# Mutating a minibinder against a DUF1993 protein

The target is a DUF1993 domain-containing protein from Phenylobacterium sp.

Target sequence: MNPLSFQAMVVINFSKQWPARVAGLEVPESIDETLDLAGYKAEIAKAKDWLAGLTAEKLAGREDVPVTFNLGMMEPTLPGQTWLTGFSTTNVYFHLSIAYAILRARGVPLGKPDMFAGGL

Starting binder: MSLDDDPNSISSKFLRKTVRMLSVLERSFERASTSEVGDIDMSATTSPSEMSDDALELLFAFADD

Structure prediction before any mutation:
Amino acid sequence: MNPLSFQAMVVINFSKQWPARVAGLEVPESIDETLDLAGYKAEIAKAKDWLAGLTAEKLAGREDVPVTFNLGMMEPTLPGQTWLTGFSTTNVYFHLSIAYAILRARGVPLGKPDMFAGGL
Amino acid sequence: MSLDDDPNSISSKFLRKTVRMLSVLERSFERASTSEVGDIDMSATTSPSEMSDDALELLFAFADD
């Protein structure tokens, strides 16, 4: 199982990079697995700020625009909305879930209410 | 929200959900920083069997946004 640093890296990178790709914008540089906890907290805050500057208008009309991306074993061309909802959102959920499990296994007091911290 | 934004569009839902997921991670790291367990090593991991129920709960909690 990949470590907590990998989980945080994927969540943060995908959260910026997939909307940038679909919008046809410059894709933000990847962060890597070398930061400490405080470093990833800073990167999360920066990613939220970046997304706050990205309006739904920049993605409007891009839902059906085909995007090609090399996944290693394959290089599919899929509609923008498929990348956003079928790939990015699913992967962010998956890696967030693993990060949650790692933190809970290490004794951090996380539960269902913390899942709603992003607002309802 | 801009005049052209549809709050129910796929793009609007994606952006809100993505910010929400980042906020969940942010809160979990704040909890890790302030908990009695001390500093969490970013090399920490867990086994697949230990995560199955938690992973499903998290995935279902976000699936219907």

All structures and outcomes here are computed predictions about the interface, not measurements.

## L15Q, L25I, R27E

Q: In the binder's first helix, Leu15 touches target Leu59, Leu25 meets target Ala8, Val11, Ile44 and Leu96, and Arg27 forms a salt bridge with target Asp114. What do L15Q, L25I and R27E do?

A: They are predicted to be harmless, and the starting binder remains the incumbent. Gln15 hydrogen-bonds to the target's Leu51 backbone, Ile25 keeps most of leucine's contacts, and Glu27 finds no lasting partner. The salt bridge may be dispensable, or its loss offset.

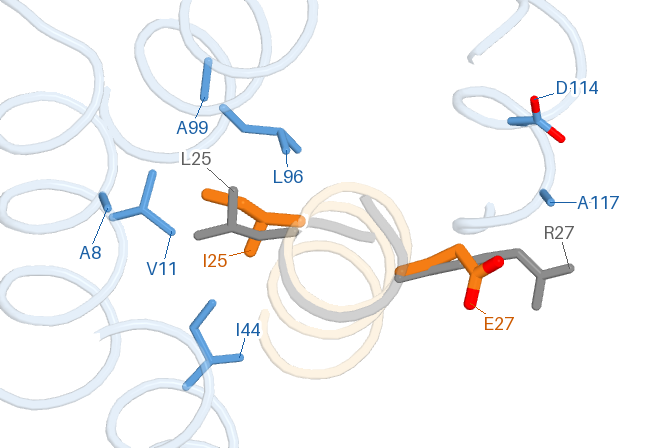
L25I and R27E near target Val11, Ile44, Leu96 and Asp114, with old side chains gray, new ones orange and target residues blue. Dashes in these pictures mark polar contacts in a single prediction; the description keeps to bonds found in a majority of the models.

## R20L, M51L, L59F

Q: The binder's first-helix Arg20 touches target Gly118, its loop Met51 touches target Met1, Ile98 and Ala101, and its second-helix Leu59 touches target Tyr93. How does R20L, M51L, L59F compare?

A: No real change is expected, so the incumbent stays. Leu20 shifts to target Gly119, Leu51 loses target Ala101, and Phe59 keeps target Tyr93. Similar nonpolar contacts probably replace the old ones.

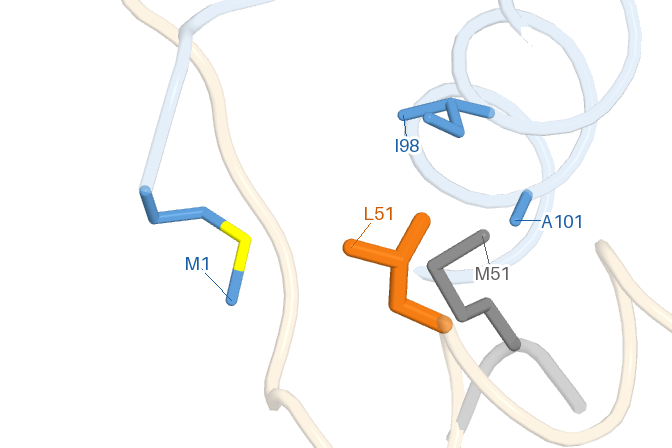
M51L beside target Met1, Ile98 and Ala101.

## L22E, F29W, E57M

Q: The binder's first-helix Leu22 and Phe29 both contact target Ile44 and its neighbors, while second-helix Glu57 grazes target Met115. What follows from L22E, F29W and E57M?

A: The mutant is predicted to be neutral and is set aside. Glu22 gives up nonpolar contacts but hydrogen-bonds to target Ser15. Trp29 keeps phenylalanine's partners and bonds to the target's Leu37 backbone, while Met57 rests against target Lys112 and Met115. These trades may cancel.

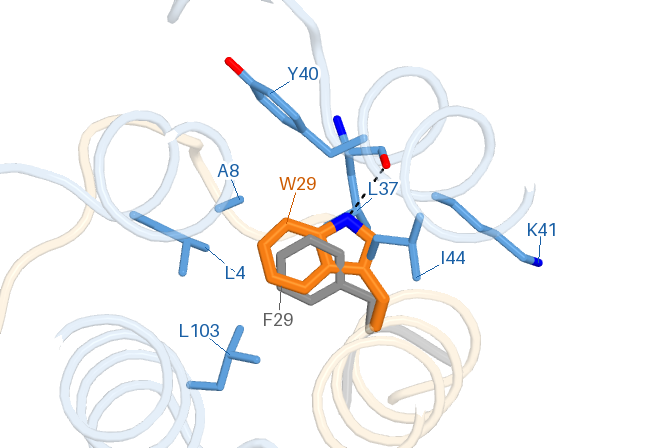
F29W among target Leu4, Leu37, Tyr40, Ile44 and Leu103.

## R20L, R31W, T45I

Q: The binder's Arg20 touches target Gly118, its first-helix Arg31 pairs with target Asp114, and its loop Thr45 bonds to the target's Met1 backbone. What about R20L, R31W and T45I?

A: Neither gain nor loss is predicted, and the incumbent holds. Leu20 reaches target Leu120, Ile45 meets target Pro3, and Trp31 covers target Val108, Pro109, Leu110 and Asp114. Added packing may compensate for lost polar bonds.

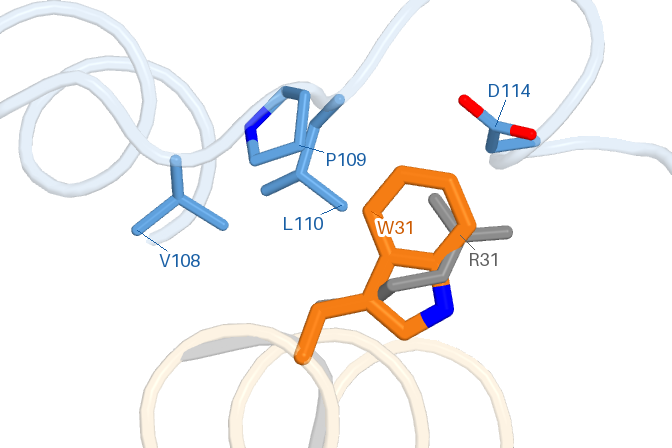
R31W beside target Val108, Pro109, Leu110 and Asp114.

## L22F, V37F, E57R

Q: The binder's Leu22 lies against target Ile12, Ser15, Ile44, Ala47 and Lys48, its loop Val37 touches target Gly107, and its Glu57 grazes target Met115. How do L22F, V37F and E57R fare?

A: They are expected to hurt and are dropped. Phe22 adds target Leu51, Phe37 adds target Val108 and Pro109, and Arg57 remains peripheral. However, binder Ser23 loses its hydrogen bond to target Lys48, so extra bulk may disturb neighboring contacts.

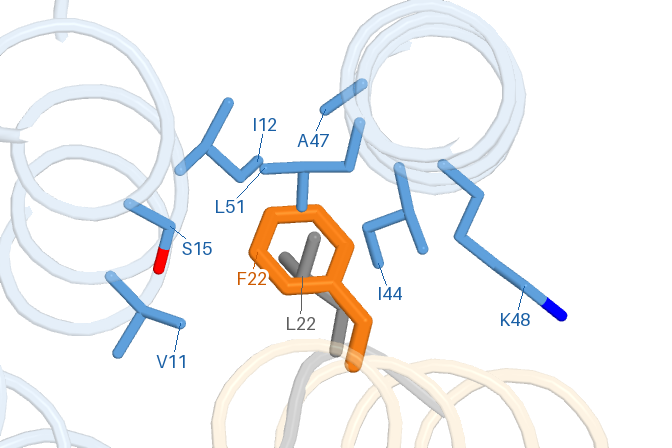
L22F among target Ile12, Ser15, Ile44, Lys48 and Leu51.

## F14Y, S33E, T46V

Q: In the binder's first helix, Phe14 touches target Pro19, Leu84 and Ser88, and Ser33 hydrogen-bonds to target Lys41. Binder loop residue Thr46 meets target Ala101 and Ile102. What do F14Y, S33E and T46V bring?

A: A predicted gain makes this mutant the incumbent. Tyr14 keeps target Pro19 and Leu84. Glu33 touches target Leu37 and takes over a salt bridge to target Lys41 from binder Glu30. Val46 offers threonine's partners a fully nonpolar surface. Better matching of charge and hydrophobicity may contribute, but no mutation is isolated.

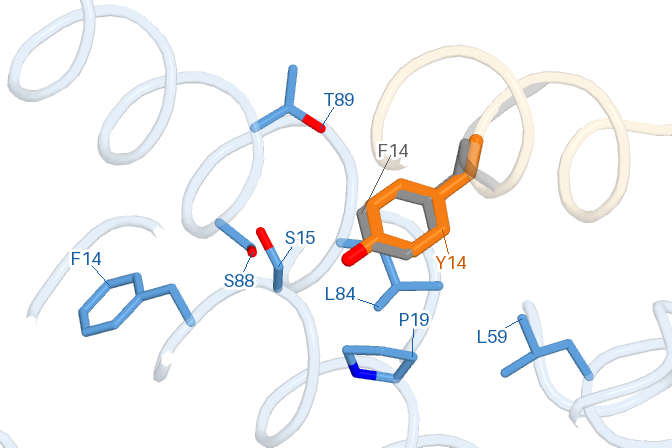
F14Y near target Pro19, Leu84 and Ser88.

## S28L, A63P

Q: The binder's first-helix Ser28 touches target Leu110, and Ala63 in its tail skims target Tyr93. What happens with S28L and A63P?

A: The pair is expected to help, and both mutations carry forward. Leu28 spans target Tyr100 and Leu110, while Pro63 settles against target Tyr93. Leucine plausibly fills nonpolar space that serine leaves open, and proline may stiffen the tail.

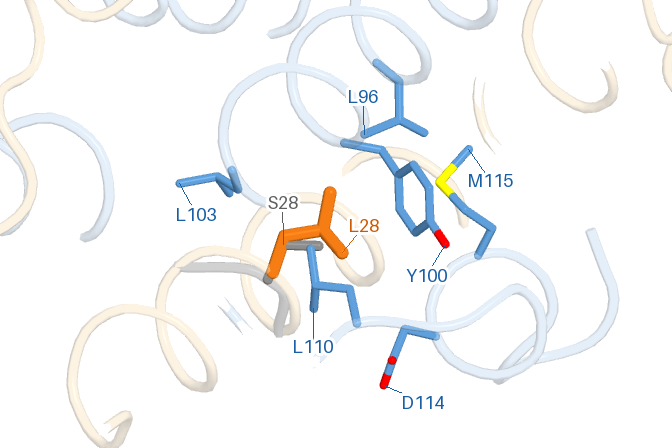
S28L near target Leu96, Tyr100, Leu103 and Leu110.

## L28S, E30V, L59F

Q: The binder's Leu28 touches target Tyr100 and Leu110, its first-helix Glu30 grazes target Lys41, and its Leu59 now meets target Phe94 and Ile98. How does L28S, E30V, L59F compare?

A: This is a predicted loss, leaving the incumbent in place. Val30 touches target Lys41, but Ser28 loses target Tyr100 and Phe59 loses target Ile98. Thinner hydrophobic packing is a likely cause.

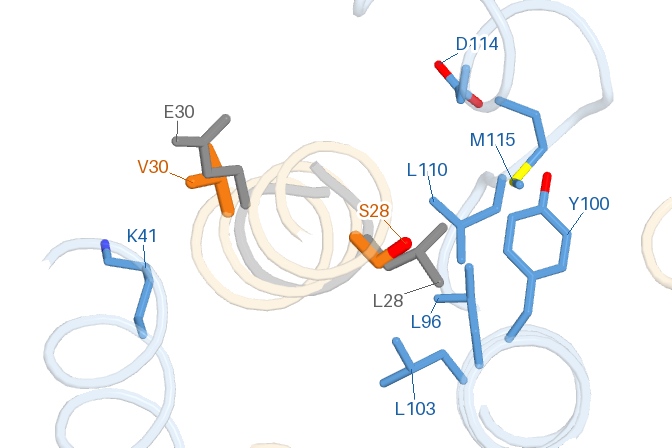
L28S and E30V near target Lys41, Tyr100 and Leu110.

## M21F, V24A

Q: In the binder's first helix, Met21 touches target Thr89, Val92, Tyr93, Leu96 and Leu120, and Val24 touches target Leu96, Met115 and Leu120. What do M21F and V24A change?

A: They are predicted to be harmless but are not kept. Both lose target Leu120, and Phe21 also loses target Thr89. Both remain nonpolar and against target Leu96, which may suffice.

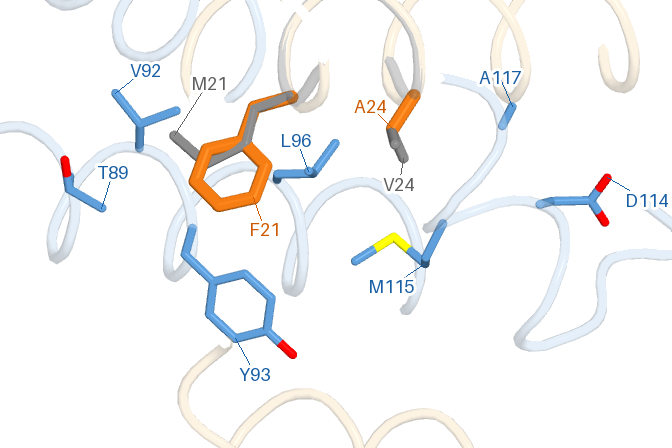
M21F and V24A near target Val92, Tyr93, Leu96 and Met115.

## R27N, S52V

Q: The binder's Arg27 pairs with target Asp114, and its loop Ser52 touches target Arg104. What results from R27N and S52V?

A: The prediction is essentially unchanged, as is the incumbent. Asn27 hydrogen-bonds to target Asp114, while Val52 has no stable contact. As with R27E, a positive charge here appears optional.

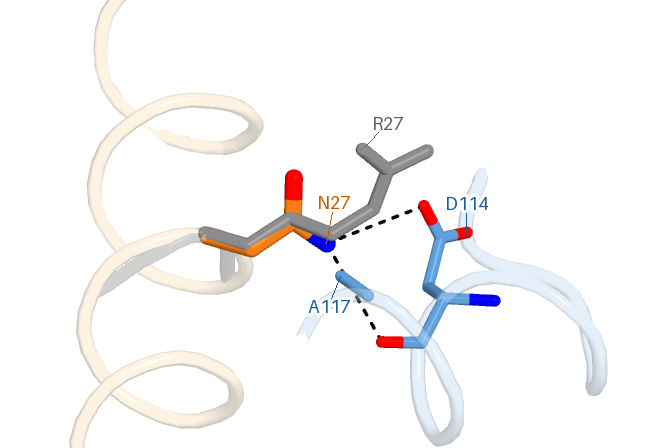
R27N beside target Asp114 and Ala117.

## S11A, Y14F, L28S

Q: The binder's first-helix Ser11 hydrogen-bonds to target Ala60 and Glu63, its Tyr14 touches target Pro19 and Leu84, and its Leu28 touches target Tyr100 and Leu110. What about S11A, Y14F and L28S?

A: The mutant is predicted to be harmful and is discarded. Ala11 rests on target Ala56 and Leu59 without those hydrogen bonds. Phe14 and Ser28 keep the same partners, though serine offers less surface. A second setback involving L28S suggests that size matters there, but S11A could contribute.

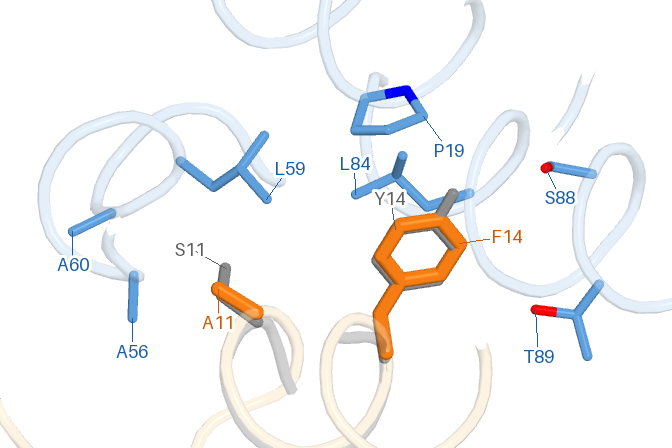
Y14F and S11A near target Pro19, Leu59, Ala60 and Leu84.

## L28W, S43M, L58N

Q: The binder's Leu28 meets target Tyr100 and Leu110, its loop Ser43 grazes target Pro3, and its second-helix Leu58 packs against target Tyr100, Lys112, Met115 and Phe116. How do L28W, S43M and L58N fare?

A: A loss is predicted, so the incumbent stays. Trp28 extends to target Leu96, Ala99 and Leu103, among others, and Met43 touches target Pro3. Asn58 merely skims target Arg104, suggesting that a small polar group cannot hold leucine's largely hydrophobic site.

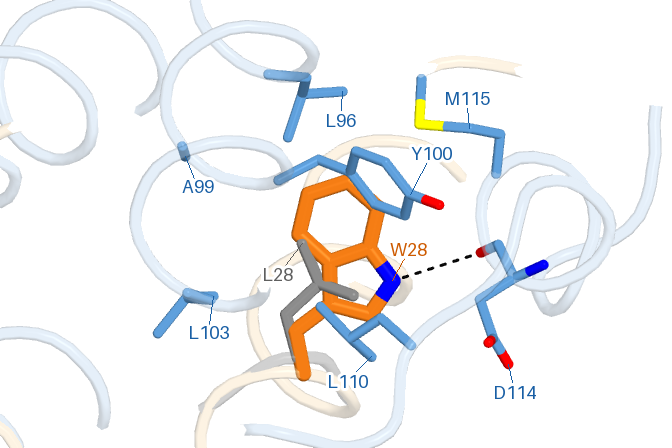
L28W among target Leu96, Tyr100, Leu103, Leu110 and Asp114.

## A32T, M42Q, A55G

Q: The binder's first-helix Ala32 touches target Val108, its loop Met42 meets target Leu4, Ser5, Asp36, Leu37 and Tyr40, and its second-helix Ala55 touches target Tyr100 and Ala101. What follows from A32T, M42Q and A55G?

A: Together they are expected to hurt, and none is kept. Thr32 adds target Leu37 and Leu103. Gln42 preserves the backbone hydrogen bonds but packs only against target Tyr40, and Gly55 loses contact. Reduced nonpolar burial, and perhaps glycine's helix-weakening flexibility, could explain this.

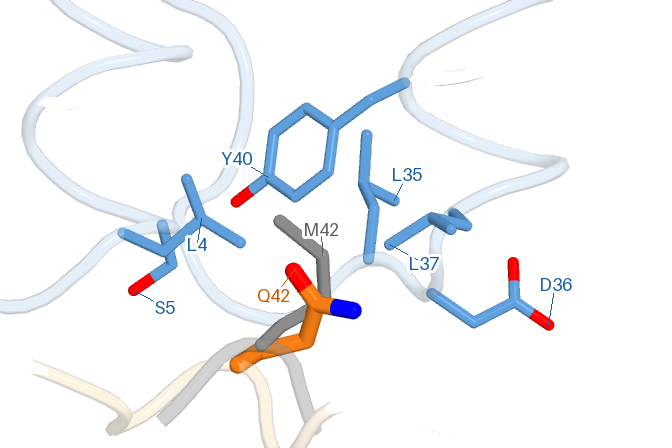
M42Q near target Leu4, Ser5, Leu37 and Tyr40.

## L28W, A32M, V37E

Q: The binder's Leu28 touches target Tyr100 and Leu110, its Ala32 touches target Val108, and its Val37 touches target Gly107. What do L28W, A32M and V37E do?

A: They are predicted to be neutral, and the incumbent continues. Trp28 again spreads widely, Met32 adds target Leu4, Leu37 and Leu103, and Glu37 keeps target Gly107. The contacts do not explain the lack of gain. Tryptophan seems tolerable, pointing toward L58N in the earlier L28W mutant's loss.

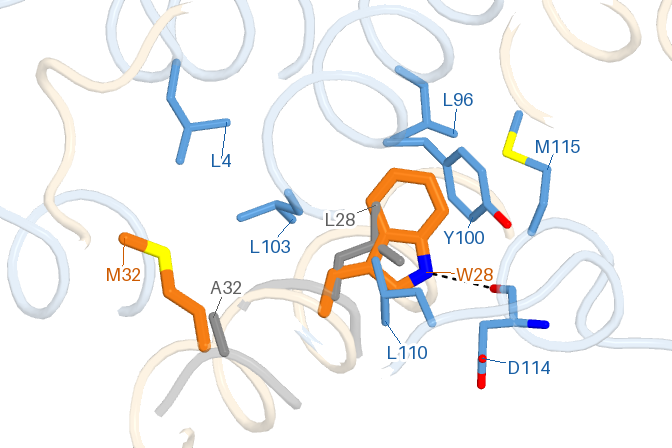
L28W and A32M near target Leu4, Tyr100, Leu103 and Leu110.

## Y14H, A44T

Q: The binder's Tyr14 touches target Pro19 and Leu84, while its loop Ala44 touches target Arg106 and pairs backbones with target Leu4. How does Y14H, A44T compare?

A: Little difference is expected, so neither carries forward. His14 trades target Pro19 for a hydrogen bond to target Thr89. Thr44 keeps the backbone pairing and bonds to target Arg106. Both sites seem to accept some polarity.

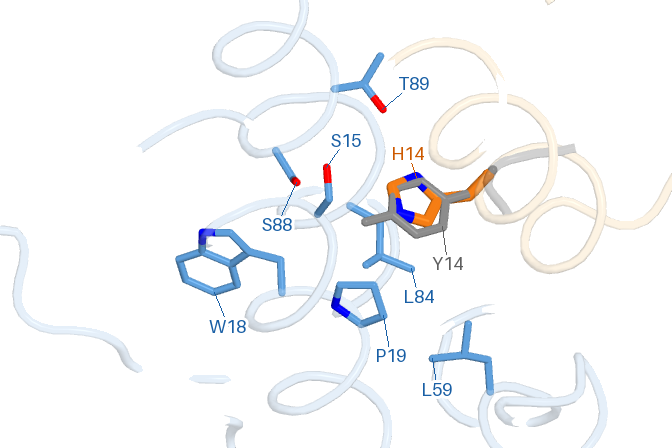
Y14H near target Pro19, Leu84 and Thr89.

## R20L, A44L, D54R

Q: The binder's Arg20 bonds to the target's Gly119 backbone, and its Ala44 meets target Leu4 and Arg106. Its second-helix Asp54 bonds to target Tyr100, touches target Lys112 and pairs with target Arg104. What about R20L, A44L and D54R?

A: They are predicted to be harmful and are rejected. Leu20 loses the hydrogen bond, Leu44 keeps alanine's contacts, and Arg54 disengages. Since R20L appeared in neutral mutants, the likelier cause is placing a positive charge beside target Arg104 and Lys112.

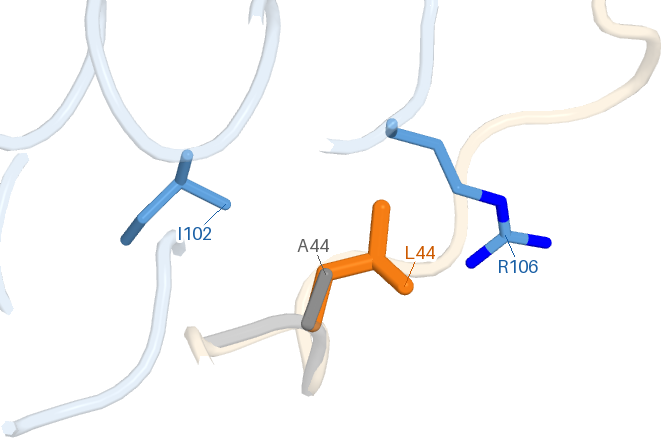
A44L beside target Ile102 and Arg106.

## M1V, A32W, L58I

Q: The binder's terminal Met1 has no lasting contact, its Ala32 touches target Val108, and its Leu58 meets target Tyr100, Lys112, Met115 and Phe116. What comes of M1V, A32W and L58I?

A: The mutant is expected to help and becomes the incumbent. Val1 stays unengaged, Trp32 adds target Leu4, Leu37 and Leu103, and Ile58 adds target Ser97. Fuller hydrophobic packing is plausible. However, Met32 reached the same partners in a neutral mutant, so any advantage there may depend on tryptophan's shape.

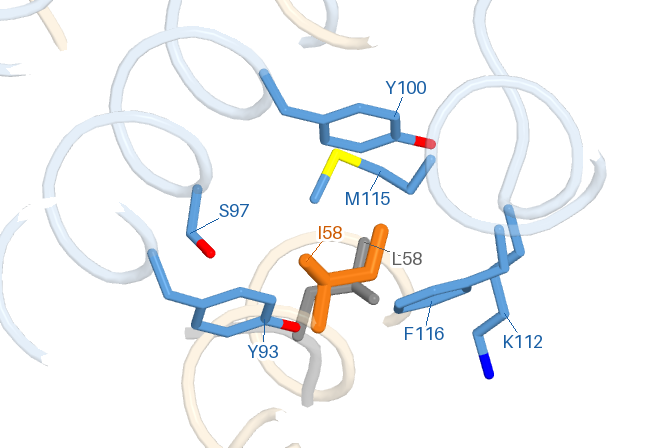
L58I among target Ser97, Tyr100, Lys112, Met115 and Phe116.

## K17Y, L59R

Q: The binder's first-helix Lys17 skims target Thr89 and Leu120, and its Leu59 lies against target Phe94, Ser97 and Ile98. What do K17Y and L59R do?

A: A large loss is predicted, and the incumbent stands. Tyr17 touches target Thr89, but Arg59 holds no stable contact. A charged side chain probably suits leucine's hydrophobic patch poorly.

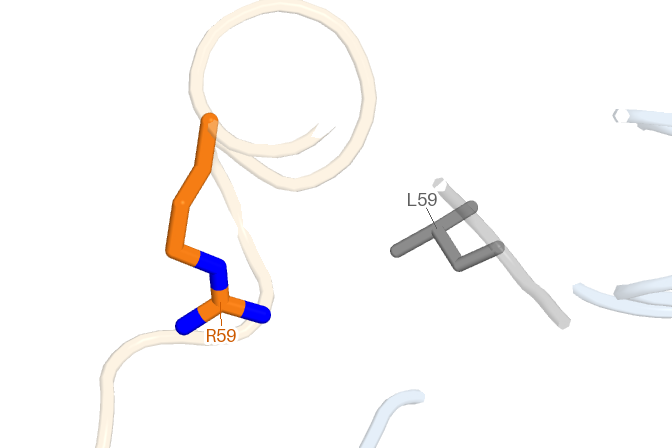
L59R, with the old binder overlaid on the new pose and no target residue near enough to draw.

## T18S, E33I, A44R

Q: The binder's first-helix Thr18 touches target Ser15, its Glu33 pairs with target Lys41, and its Ala44 bonds to the target's Leu4 backbone. How do T18S, E33I and A44R fare?

A: They are expected to hurt greatly and are not kept. Ser18 makes only glancing contact, and Ile33 keeps its packing without the salt bridge. Arg44 loses the backbone bond and approaches target Arg106. Threonine and leucine both preserved that bond, so charge repulsion is a plausible contributor.

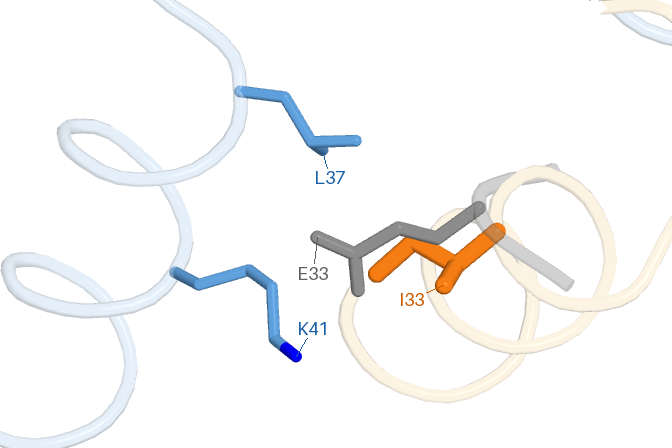
E33I beside target Leu37 and Lys41.

## The resulting design

The best design carries M1V, F14Y, S28L, A32W, S33E, T46V, L58I and A63P. It is a large predicted gain over the start, with a confidently modelled interface.

Final binder: VSLDDDPNSISSKYLRKTVRMLSVLERLFERWETSEVGDIDMSATVSPSEMSDDALEILFAFPDD

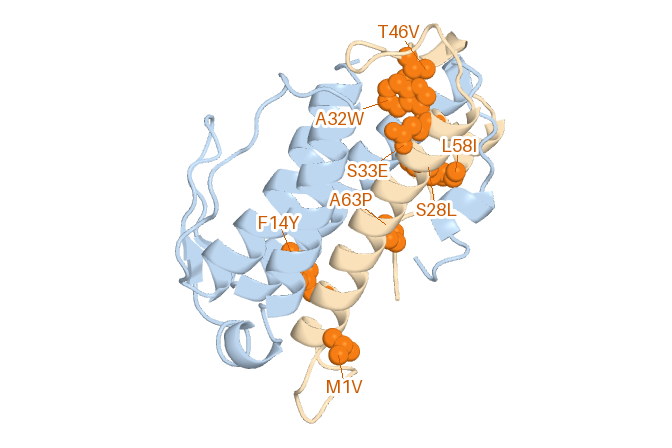
The final complex, with the target pale blue, the binder pale orange and side chains that differ from the start as orange spheres.

## What this target wants

The predictions favor a hydrophobic face on the binder's first helix, built from Met21, Leu22, Val24, Leu25, Leu28, Phe29 and Trp32. It covers target residues including Leu4, Leu37, Ile44, Leu96 and Leu103. Binder position 28 appears to need more bulk than serine offers, and position 32 accommodates a large aromatic ring.

Beyond that helix, the predictions favor binder Met42 against target Leu37 and Tyr40, with backbone bonds from binder positions 42 and 44 to the target's N-terminal segment. The binder's second helix suits Ala55 and aliphatic side chains at 58 and 59, facing target Phe94, Ile98, Tyr100 and Phe116.

Among polar contacts, the predictions favor binder Glu33 opposite target Lys41, binder Asp54 opposite target Arg104, and binder Ser11 near target Glu63. The binder's arginines at 27 and 31 seem replaceable.

Since mutations come in groups, the cautions are inferences: avoid arginine at binder positions 44, 54 and 59, polar replacements at 42 and 58, and glycine at 55. Extra contacts alone do not ensure a predicted gain.